# A nanobody against a YtkA-like domain

The target is a YtkA-like domain-containing protein from Hyphomicrobiales.

Target sequence: MTYRLRLRACEATLAAILATASFSASADPKNYEFQLVDPAPKIGDVVLSVRLLDARSGKVVPDAVIFAWRVDMAPDGMASMTAPLEPQASNQPGVYQFRANLPMEGAWRLSLAAKVQGEAETVVGSPILRALP

Starting nanobody, numbered sequentially along the chain: QVQLVESGGGLVQAGGSLRLSCAASGSISSIDEMGWYRQAPGKQRELVATITSGGITNYADSVKGRFTISRDNAKNTVYLQMNSLKPEDTAVYYCRHLLNTRTDFRVYWGQGTQVTVSS

This is the structural model for those sequences.
Amino acid sequence: MTYRLRLRACEATLAAILATASFSASADPKNYEFQLVDPAPKIGDVVLSVRLLDARSGKVVPDAVIFAWRVDMAPDGMASMTAPLEPQASNQPGVYQFRANLPMEGAWRLSLAAKVQGEAETVVGSPILRALP
Amino acid sequence: QVQLVESGGGLVQAGGSLRLSCAASGSISSIDEMGWYRQAPGKQRELVATITSGGITNYADSVKGRFTISRDNAKNTVYLQMNSLKPEDTAVYYCRHLLNTRTDFRVYWGQGTQVTVSS
């Protein structure tokens, strides 16, 4: 029974996956999620913490290598307003931290790219936080 | 605006070599990852090779030992040296970069270049 399901899934994936392949996203649709630990930090000196989750299992991903990052105010139409991020060590498996100074209240997009063991493609995500006065 | 332009594709006999190039142009702040993907007719697009700004490389198992990715940061250009080519390497090859502009941080794709390996 499982082989018959896999054969049908293979036939369906030949058509469906090719039809849905897009140049816009880099992450696999079975996908990882960058989840903000605190989605509404205060402005000023803050530590931005993200949890990386395997969306299929709900489990944290503890050994990712985040190799690129950016935070900007694109959600409020100010995409060139950025703040420097400085990665720092975290004692919590699957939690990745950045020191930042957020100079302005409003919506900030935190964009991250990671290598995940067992995944050929780079995992990217852009969770949105709301900085409070 | 950013453009990625591939070149170096063509027809080659099995066992031969090709070198692909991808030049990135436009207002680019940084390129955090450069890479090559390929798509054969009727198949899913697959990763071939990537290289990060920190020098971390990744290769598909099917090309390890035969293909080499390298980058020339002064020219914003990535290369794929393809040796010991096989008919199953026949595909359209795309460059794919993760990069920053002043206002964006996202993936950009090239238009593709055809590689055909005859037996």
């Amino acid at each position: 029974m499982t082989y018959r399901l896999r054969l049908r899934a293979c036939e369906a994936t030949l058509a469906a996956i090719l039809a849905t392949a897009s140049f816009s996203a880099s992450a696999d649709p079975k996908n990882y999620e960058f989840q903000l630990v605190d989605p509404a930090p205060k402005i000023g000196d803050v530590v931005l913490s993200v949890r990386l989750l395997d969306a299929r299992s709900g489990k944290v991903v503890p050994d990712a290598v985040i190799f690129a990052w950016r935070v900007d105010m694109a959600p409020d139409g100010m995409a060139s307003m950025t703040a420097p991020l400085e990665p720092q060590a975290s004692n919590q498996p699957g939690v990745y931290q950045f020191r930042a100074n957020l100079p302005m209240e409003g919506a900030w997009r935190l964009s991250l790219a990671a290598k995940v063991q067992g995944e050929a493609e780079t995992v990217v995500g852009s969770p949105i936080l709301r900085a409070l006065p | 605006q950013v453009q990625l332009v591939e070149s170096g594709g063509g027809l080659v006999q099995a066992g031969g070599s090709l070198r692909l190039s991808c030049a990135a142009s436009g207002s680019i702040s940084s390129i955090d990852e450069m890479g090559w993907y390929r798509q054969a007719p009727g198949k899913q697009r697959e990763l071939v090779a990537t290289i990060t700004s920190g020098g971390i490389t990744n290769y598909a198992d099917s090309v390890k030992g035969r293909f080499t990715i390298s980058r020339d940061n002064a020219k914003n250009t990535v290369y794929l040296q393809m040796n010991s080519l096989k008919p199953e390497d026949t595909a359209v090859y795309y460059c794919r970069h993760l990069l920053n502009t002043r206002t964006d941080f996202r993936v950009y794709w090239g238009q593709g270049t055809q590689v055909t390996v005859s037996s």

All structures and outcomes here are computed from models of the interface rather than measured.

## The CDR2 edge and the CDR3 loop

Round 1 examines p.Asn58Tyr in CDR2, where the binder's asparagine hydrogen-bonds to the backbone of target Ala120. Predicted binding is essentially unaffected, so the starting design remains the baseline. The tyrosine rests against Ala120, and that packing probably makes up for the lost bond.

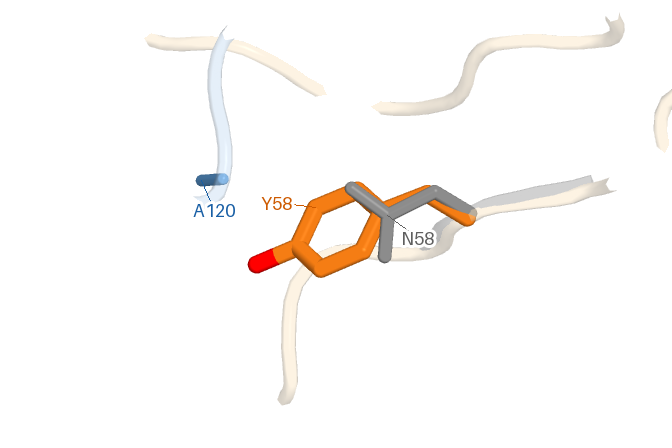
p.Asn58Tyr beside target Ala120, with the old side chain gray, the new one orange and target residues blue. In every panel, a dashed line is a polar contact in that particular model; the description keeps to bonds found in a majority of the models.

Round 2 pairs p.Thr103Ile with p.Asp104Gln in CDR3. Thr103 lies against target Ala79, and Asp104 forms a salt bridge with target Arg109. The pair is predicted to be roughly neutral for binding and is not kept. Ile103 still meets Ala79, Gln104 only grazes target Arg70, and the pose shifts, taking binder Leu98 off target Phe67. The salt bridge looks dispensable, although the isoleucine could be compensating.

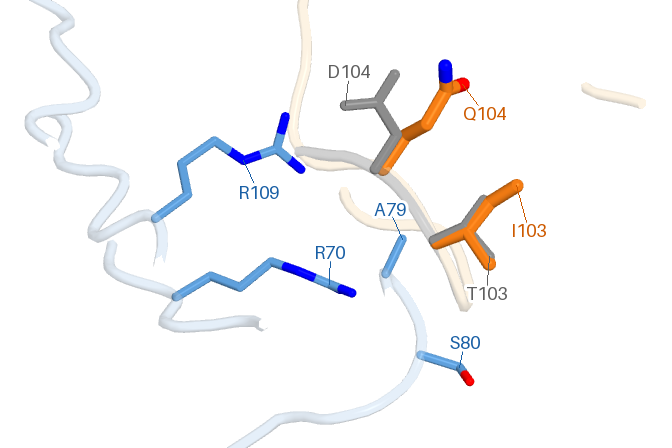
p.Thr103Ile and p.Asp104Gln with target Arg70, Ala79, Ser80 and Arg109.

Round 3 makes p.Asn100Tyr, replacing a CDR3 side chain that hydrogen-bonds to target Arg70. The substitution sharply reduces predicted affinity and is dropped. The model finds no reliable docking. Presumably a large ring cannot reproduce the short amide's bond in the space beside this target strand.

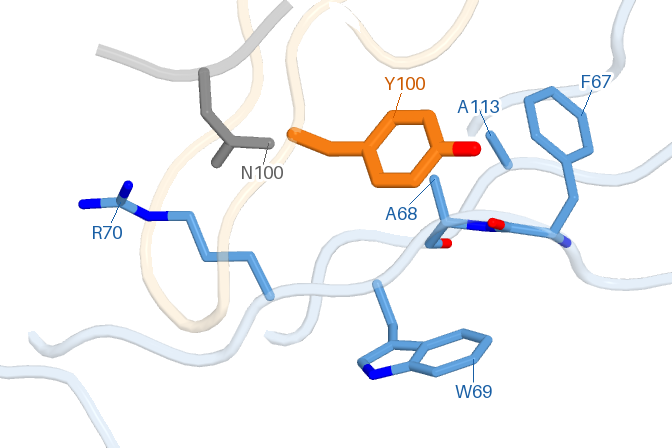
p.Asn100Tyr laid onto the baseline pose, near target Phe67, Ala68, Trp69 and Arg70.

Round 4 combines p.Asn58Met and p.Thr103Glu, replacing the residues that bond to target Ala120 and lean on target Ala79, respectively. With both, computed binding holds about steady, and the baseline stays. Met58 just brushes Ala120, while Glu103 makes glancing contact with target Arg70, Ala79, Ser80 and Arg109. The pose shifts and binder Leu98 again leaves Phe67. Both positions seem to allow some variety.

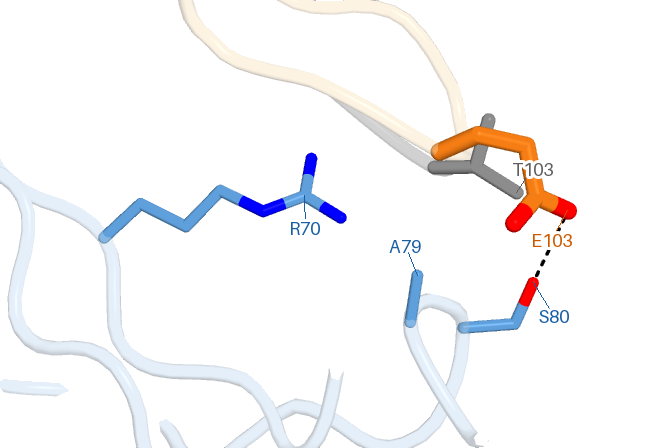
p.Thr103Glu among target Arg70, Ala79 and Ser80.

## The target's strand face

Round 5 introduces p.Phe105Tyr in CDR3, where the phenylalanine lies across target Ala68, Trp69, Arg70, Ser111 and Leu112. The mutation appears strongly unfavorable to predicted binding and is discarded. No dependable pose emerges. Tyrosine adds only a hydroxyl, which suggests a snug site with no room or partner for a polar tip.

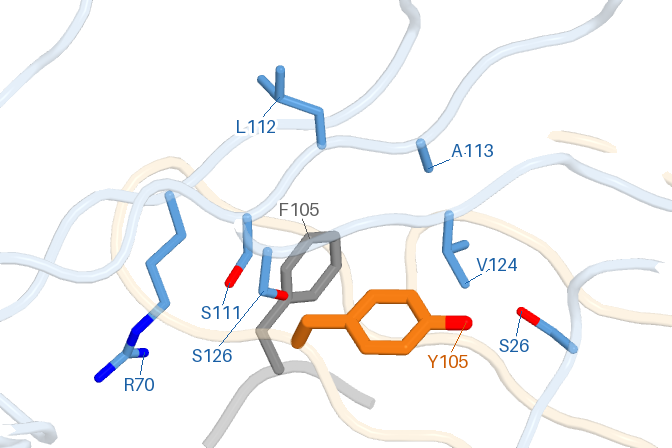
p.Phe105Tyr laid onto the baseline pose, near target Arg70, Ser111, Leu112, Ala113 and Val124.

Round 6 examines p.Glu33Ser in CDR1. The glutamate touches target Phe67, forms a salt bridge with Lys115 and hydrogen-bonds to Thr122. Predicted binding is greatly diminished, and Glu33 stays. The variant cannot be placed with confidence, probably because serine has neither the charge nor the reach to serve those partners.

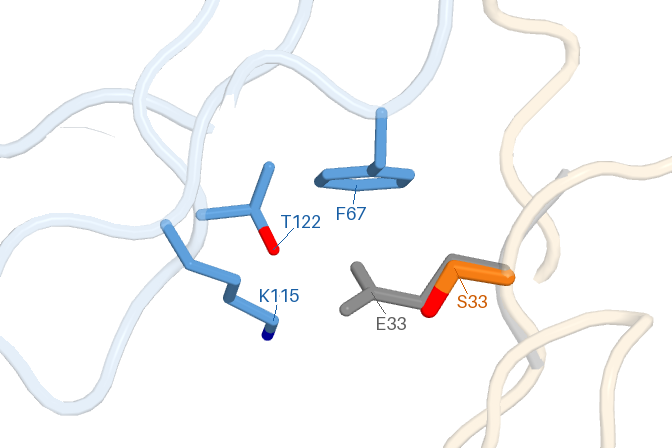
p.Glu33Ser laid onto the baseline pose, with target Phe67, Lys115 and Thr122.

Round 7 tries p.Leu98Trp, at a CDR3 leucine that sits against target Phe67. Relative to the baseline, it is predicted to be detrimental to binding and is set aside. The tryptophan meets target Val124 instead, while binder Thr103 loses Ala79 and binder Phe105 loses Leu112. Since earlier rounds gave up the Leu98 contact at no net cost, the likelier problem is bulk that disturbs the rest of the loop.

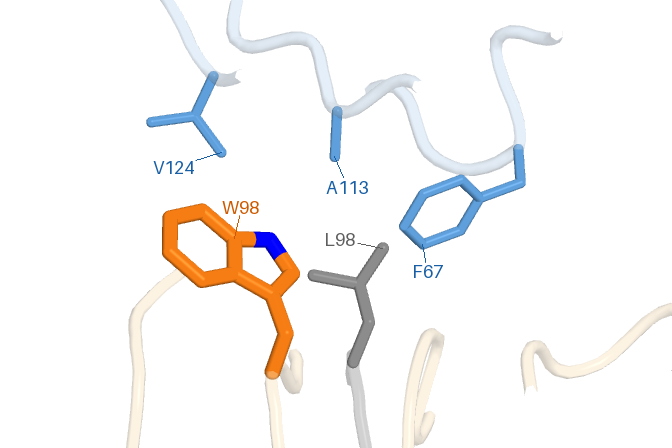
p.Leu98Trp with target Phe67, Ala113 and Val124.

## The middle of CDR3

Round 8 makes p.Thr103Trp, at the threonine resting on target Ala79. The substitution greatly reduces modelled affinity and is not retained. There is no trustworthy pose to inspect. Isoleucine and glutamate were accommodated here in paired mutations, so size is a more plausible limit than polarity.

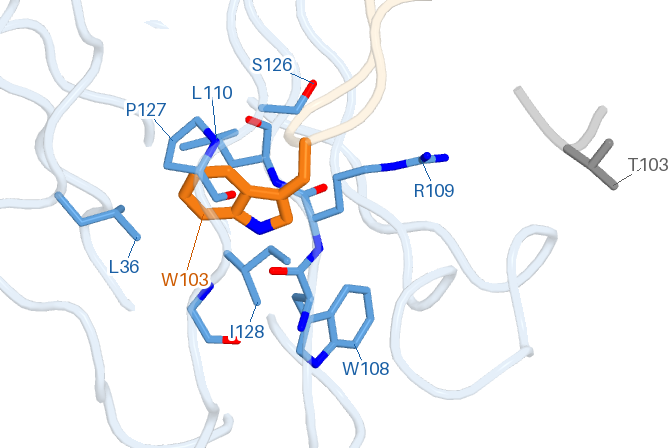
p.Thr103Trp laid onto the baseline pose, near target Trp108, Arg109, Leu110 and Pro127.

Round 9 tests p.Thr101Gln, at a residue whose backbone hydrogen-bonds to target Arg70. With it, predicted binding weakens, and the baseline is unchanged. The backbone bond survives, but the pose shifts: binder Glu33 gains packing against Thr122, while Leu98 and Thr103 lose Phe67 and Ala79. The contacts offer no clear explanation, though the branched threonine may help shape the loop.

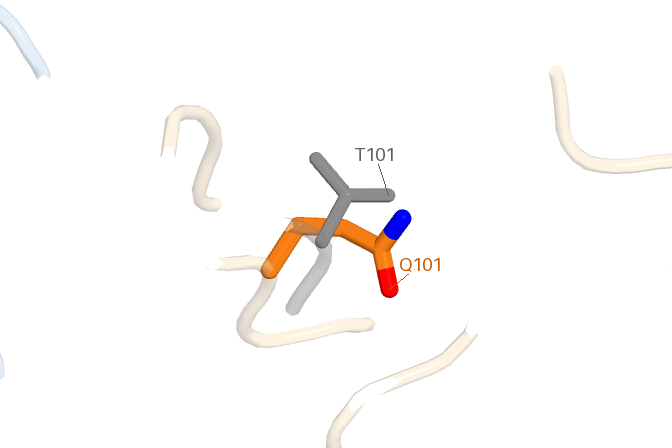
p.Thr101Gln, with the old binder laid onto the new pose and no target residue close enough to draw.

## Around target Lys115 and Phe67

Round 10 introduces p.Thr50Asp in CDR2, where the threonine hydrogen-bonds to target Lys115. The mutation appears favorable to predicted binding, and it enters the baseline. Asp50 forms a salt bridge with Lys115, and the pose adjusts so that binder Glu33 also nestles against Thr122. The gain probably comes from offering the lysine a carboxylate in place of a neutral hydroxyl, alongside the one Glu33 already supplies.

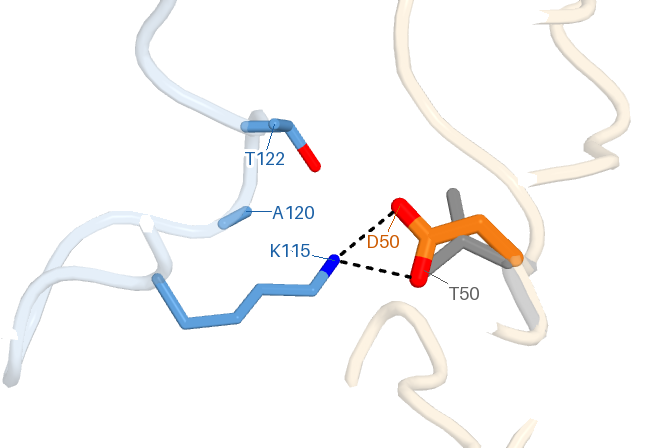
p.Thr50Asp with target Lys115, Ala120 and Thr122, the old binder laid onto the new pose.

Round 11 examines p.Thr52Tyr together with p.Phe105Arg. Thr52, in CDR2, contacts target Phe67, and Phe105 now covers target Ala68, Arg70 and Ser111. Predicted binding is severely diminished, and neither is kept. The model settles on no convincing complex. A positive charge beside Arg70 is a plausible liability, as is extra bulk against Phe67, but the two cannot be separated.

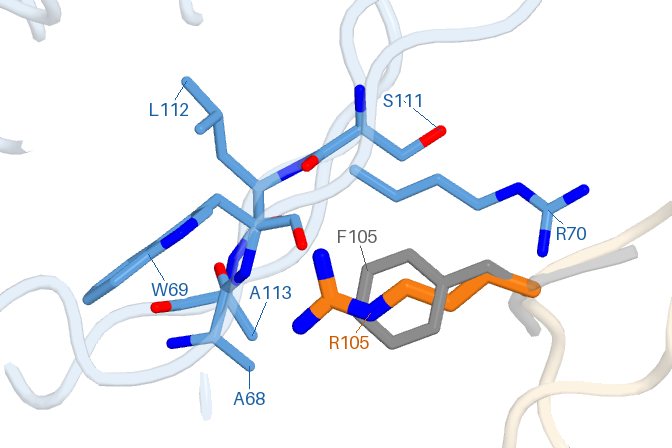
p.Phe105Arg laid onto the baseline pose, near target Ala68, Trp69, Arg70 and Ser111.

Round 12 pairs p.Asp32Arg in CDR1 with p.Asp104Tyr in CDR3. Asp32 touches target Ala68, and Asp104 is salt-bridged to target Arg109. The pair is expected to be highly detrimental to binding and is dropped. In a shifted pose, Arg32 still touches Ala68, while Tyr104 only skims Arg70 and Arg109. Removing two acids and adding a base may suit this arginine- and lysine-bearing face poorly, though neither mutation can be blamed alone.

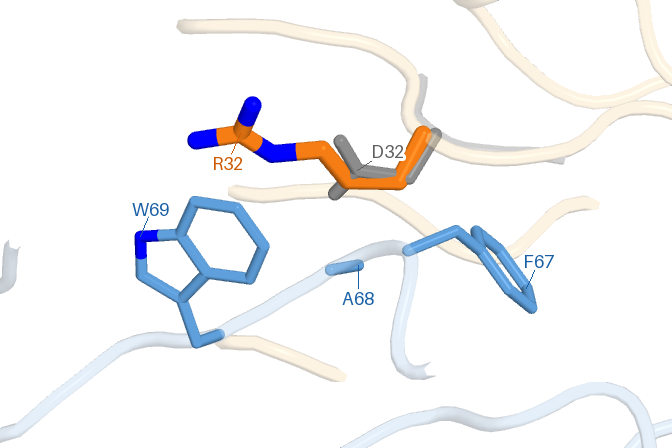
p.Asp32Arg with target Phe67, Ala68 and Trp69.

Round 13 combines p.Thr52Gln, at the contact with target Phe67, and p.Phe105Tyr, at the contact with target Ala68, Arg70 and Ser111. The substitutions reduce predicted affinity steeply, leaving the baseline as it is. No credible docking results. Tyr105 alone did the same in round 5 and could account for this, so we learn little about Gln52.

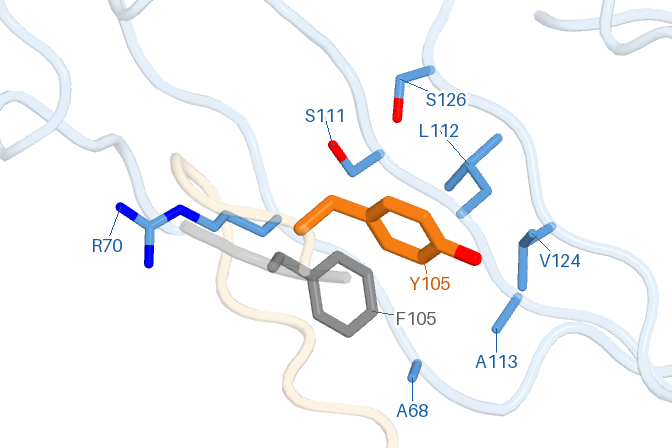
p.Phe105Tyr laid onto the baseline pose, near target Ala68, Arg70, Ser111 and Leu112.

Round 14 makes p.Glu33Asn. In this baseline the glutamate lies against target Phe67 and Thr122, hydrogen-bonds to the latter and pairs with Lys115. With asparagine, modelled binding weakens drastically, and the mutation is discarded. The placement becomes uncertain. An amide can still form hydrogen bonds, but this one is shorter and uncharged, and either difference could matter.

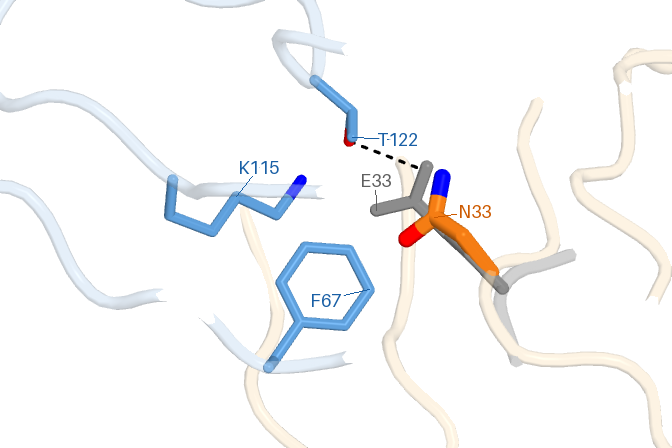
p.Glu33Asn laid onto the baseline pose, with target Phe67, Lys115 and Thr122.

Round 15 returns to p.Glu33Ser, removing the same links to target Phe67, Lys115 and Thr122, now with binder Asp50 present. It again appears very unfavorable to predicted binding and is not kept. The pose is once more unresolved, suggesting that Asp50 cannot stand in for Glu33 even though they share a lysine.

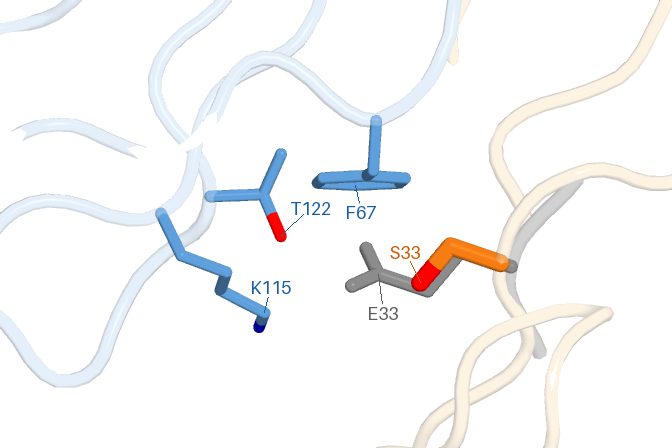
p.Glu33Ser laid onto the Asp50 baseline pose, with target Phe67, Lys115 and Thr122.

## CDR2 and the nonpolar contacts

Round 16 examines p.Asn58Tyr with p.Phe105Leu. Asn58 bonds to the backbone of target Ala120, and Phe105 sits over target Ala68, Arg70 and Ser111. Predicted binding is enhanced, and both mutations join the baseline. Tyr58 leans on Ala120, while Leu105 keeps the phenylalanine's partners and also reaches Trp69. As the pose shifts, framework Leu47 gains target Glu121 and binder Asp104 loses its salt bridge to Arg109.

A compact, nonpolar leucine may fit where the longer, more polar tyrosine and arginine apparently do not. Still, Tyr58 was neutral only on the earlier baseline and Leu105 is never tested alone, so the gain belongs to the pair.

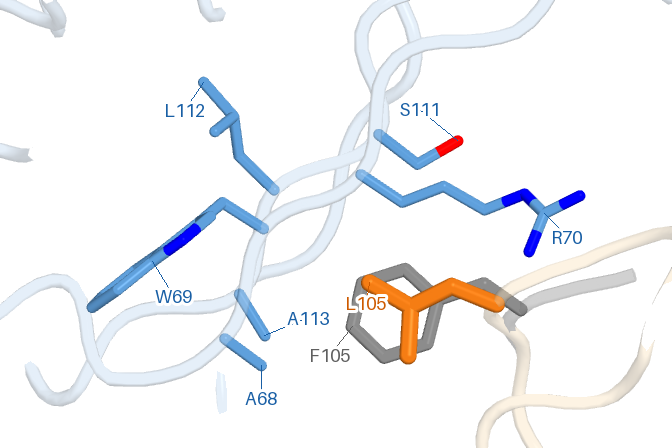
p.Phe105Leu with target Ala68, Trp69, Arg70 and Ser111.

Round 17 tries p.Gly54Leu, at a CDR2 glycine with no consistent target contact. Relative to the baseline, it is predicted to be beneficial for binding and is carried forward. Leu54 settles against target Phe67, and binder Ile56 gains a contact with target Val65. The leucine probably covers hydrophobic surface that glycine left open.

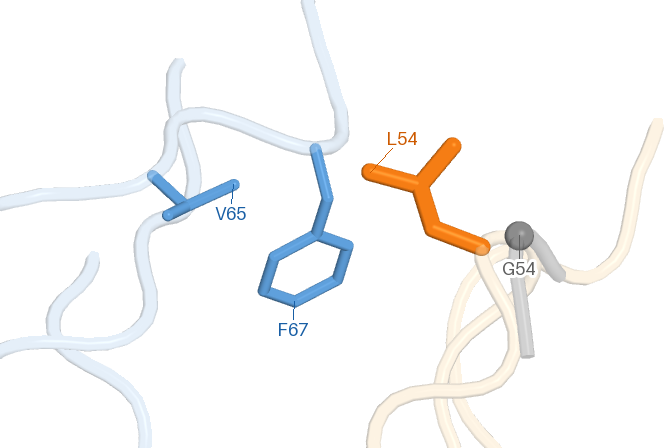
p.Gly54Leu beside target Val65 and Phe67.

## What this target wants

The best design carries p.Thr50Asp, p.Gly54Leu, p.Asn58Tyr and p.Phe105Leu. Its predicted binding is far better than that of the starting nanobody, and its interface is modelled with confidence.

Final sequence: QVQLVESGGGLVQAGGSLRLSCAASGSISSIDEMGWYRQAPGKQRELVADITSLGITYYADSVKGRFTISRDNAKNTVYLQMNSLKPEDTAVYYCRHLLNTRTDLRVYWGQGTQVTVSS

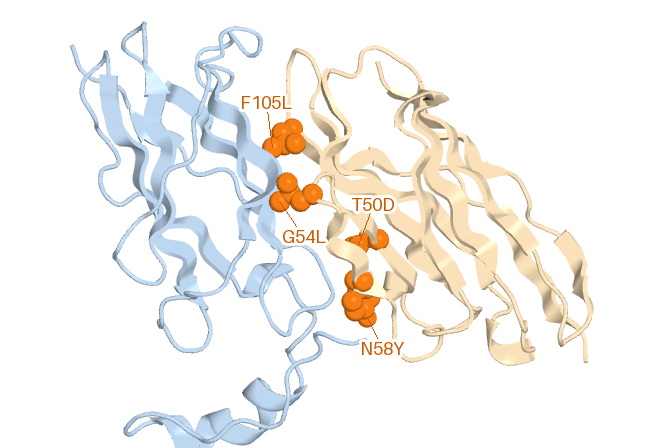
The final complex, with the target pale blue, the binder pale orange and the side chains that differ from the start as orange spheres.

The predictions favor acidic side chains around target Lys115, with glutamate at binder position 33 and aspartate at 50. They also favor covering target Phe67 and Val65. Binder Leu54 joins Asp32, Glu33, Thr52 and Leu98 around the phenylalanine, and Ile56 meets the valine.

In CDR3, the models prefer Asn100 and Thr101, which, with the backbone of Arg102, hydrogen-bond to target Arg70. Position 105 suits a nonpolar side chain of moderate size, either phenylalanine or, as tested alongside Tyr58, leucine. Positions 58 and 103 allow more variety, and the salt bridge from 104 to target Arg109 appears optional.

The predictions argue against short neutral residues at 33, large aromatics at 98, 100 and 103, glutamine at 101 and tyrosine at 105. More tentatively, since they appear only in paired mutations, they discourage arginine at 32 or 105 on a face that already presents positive charge.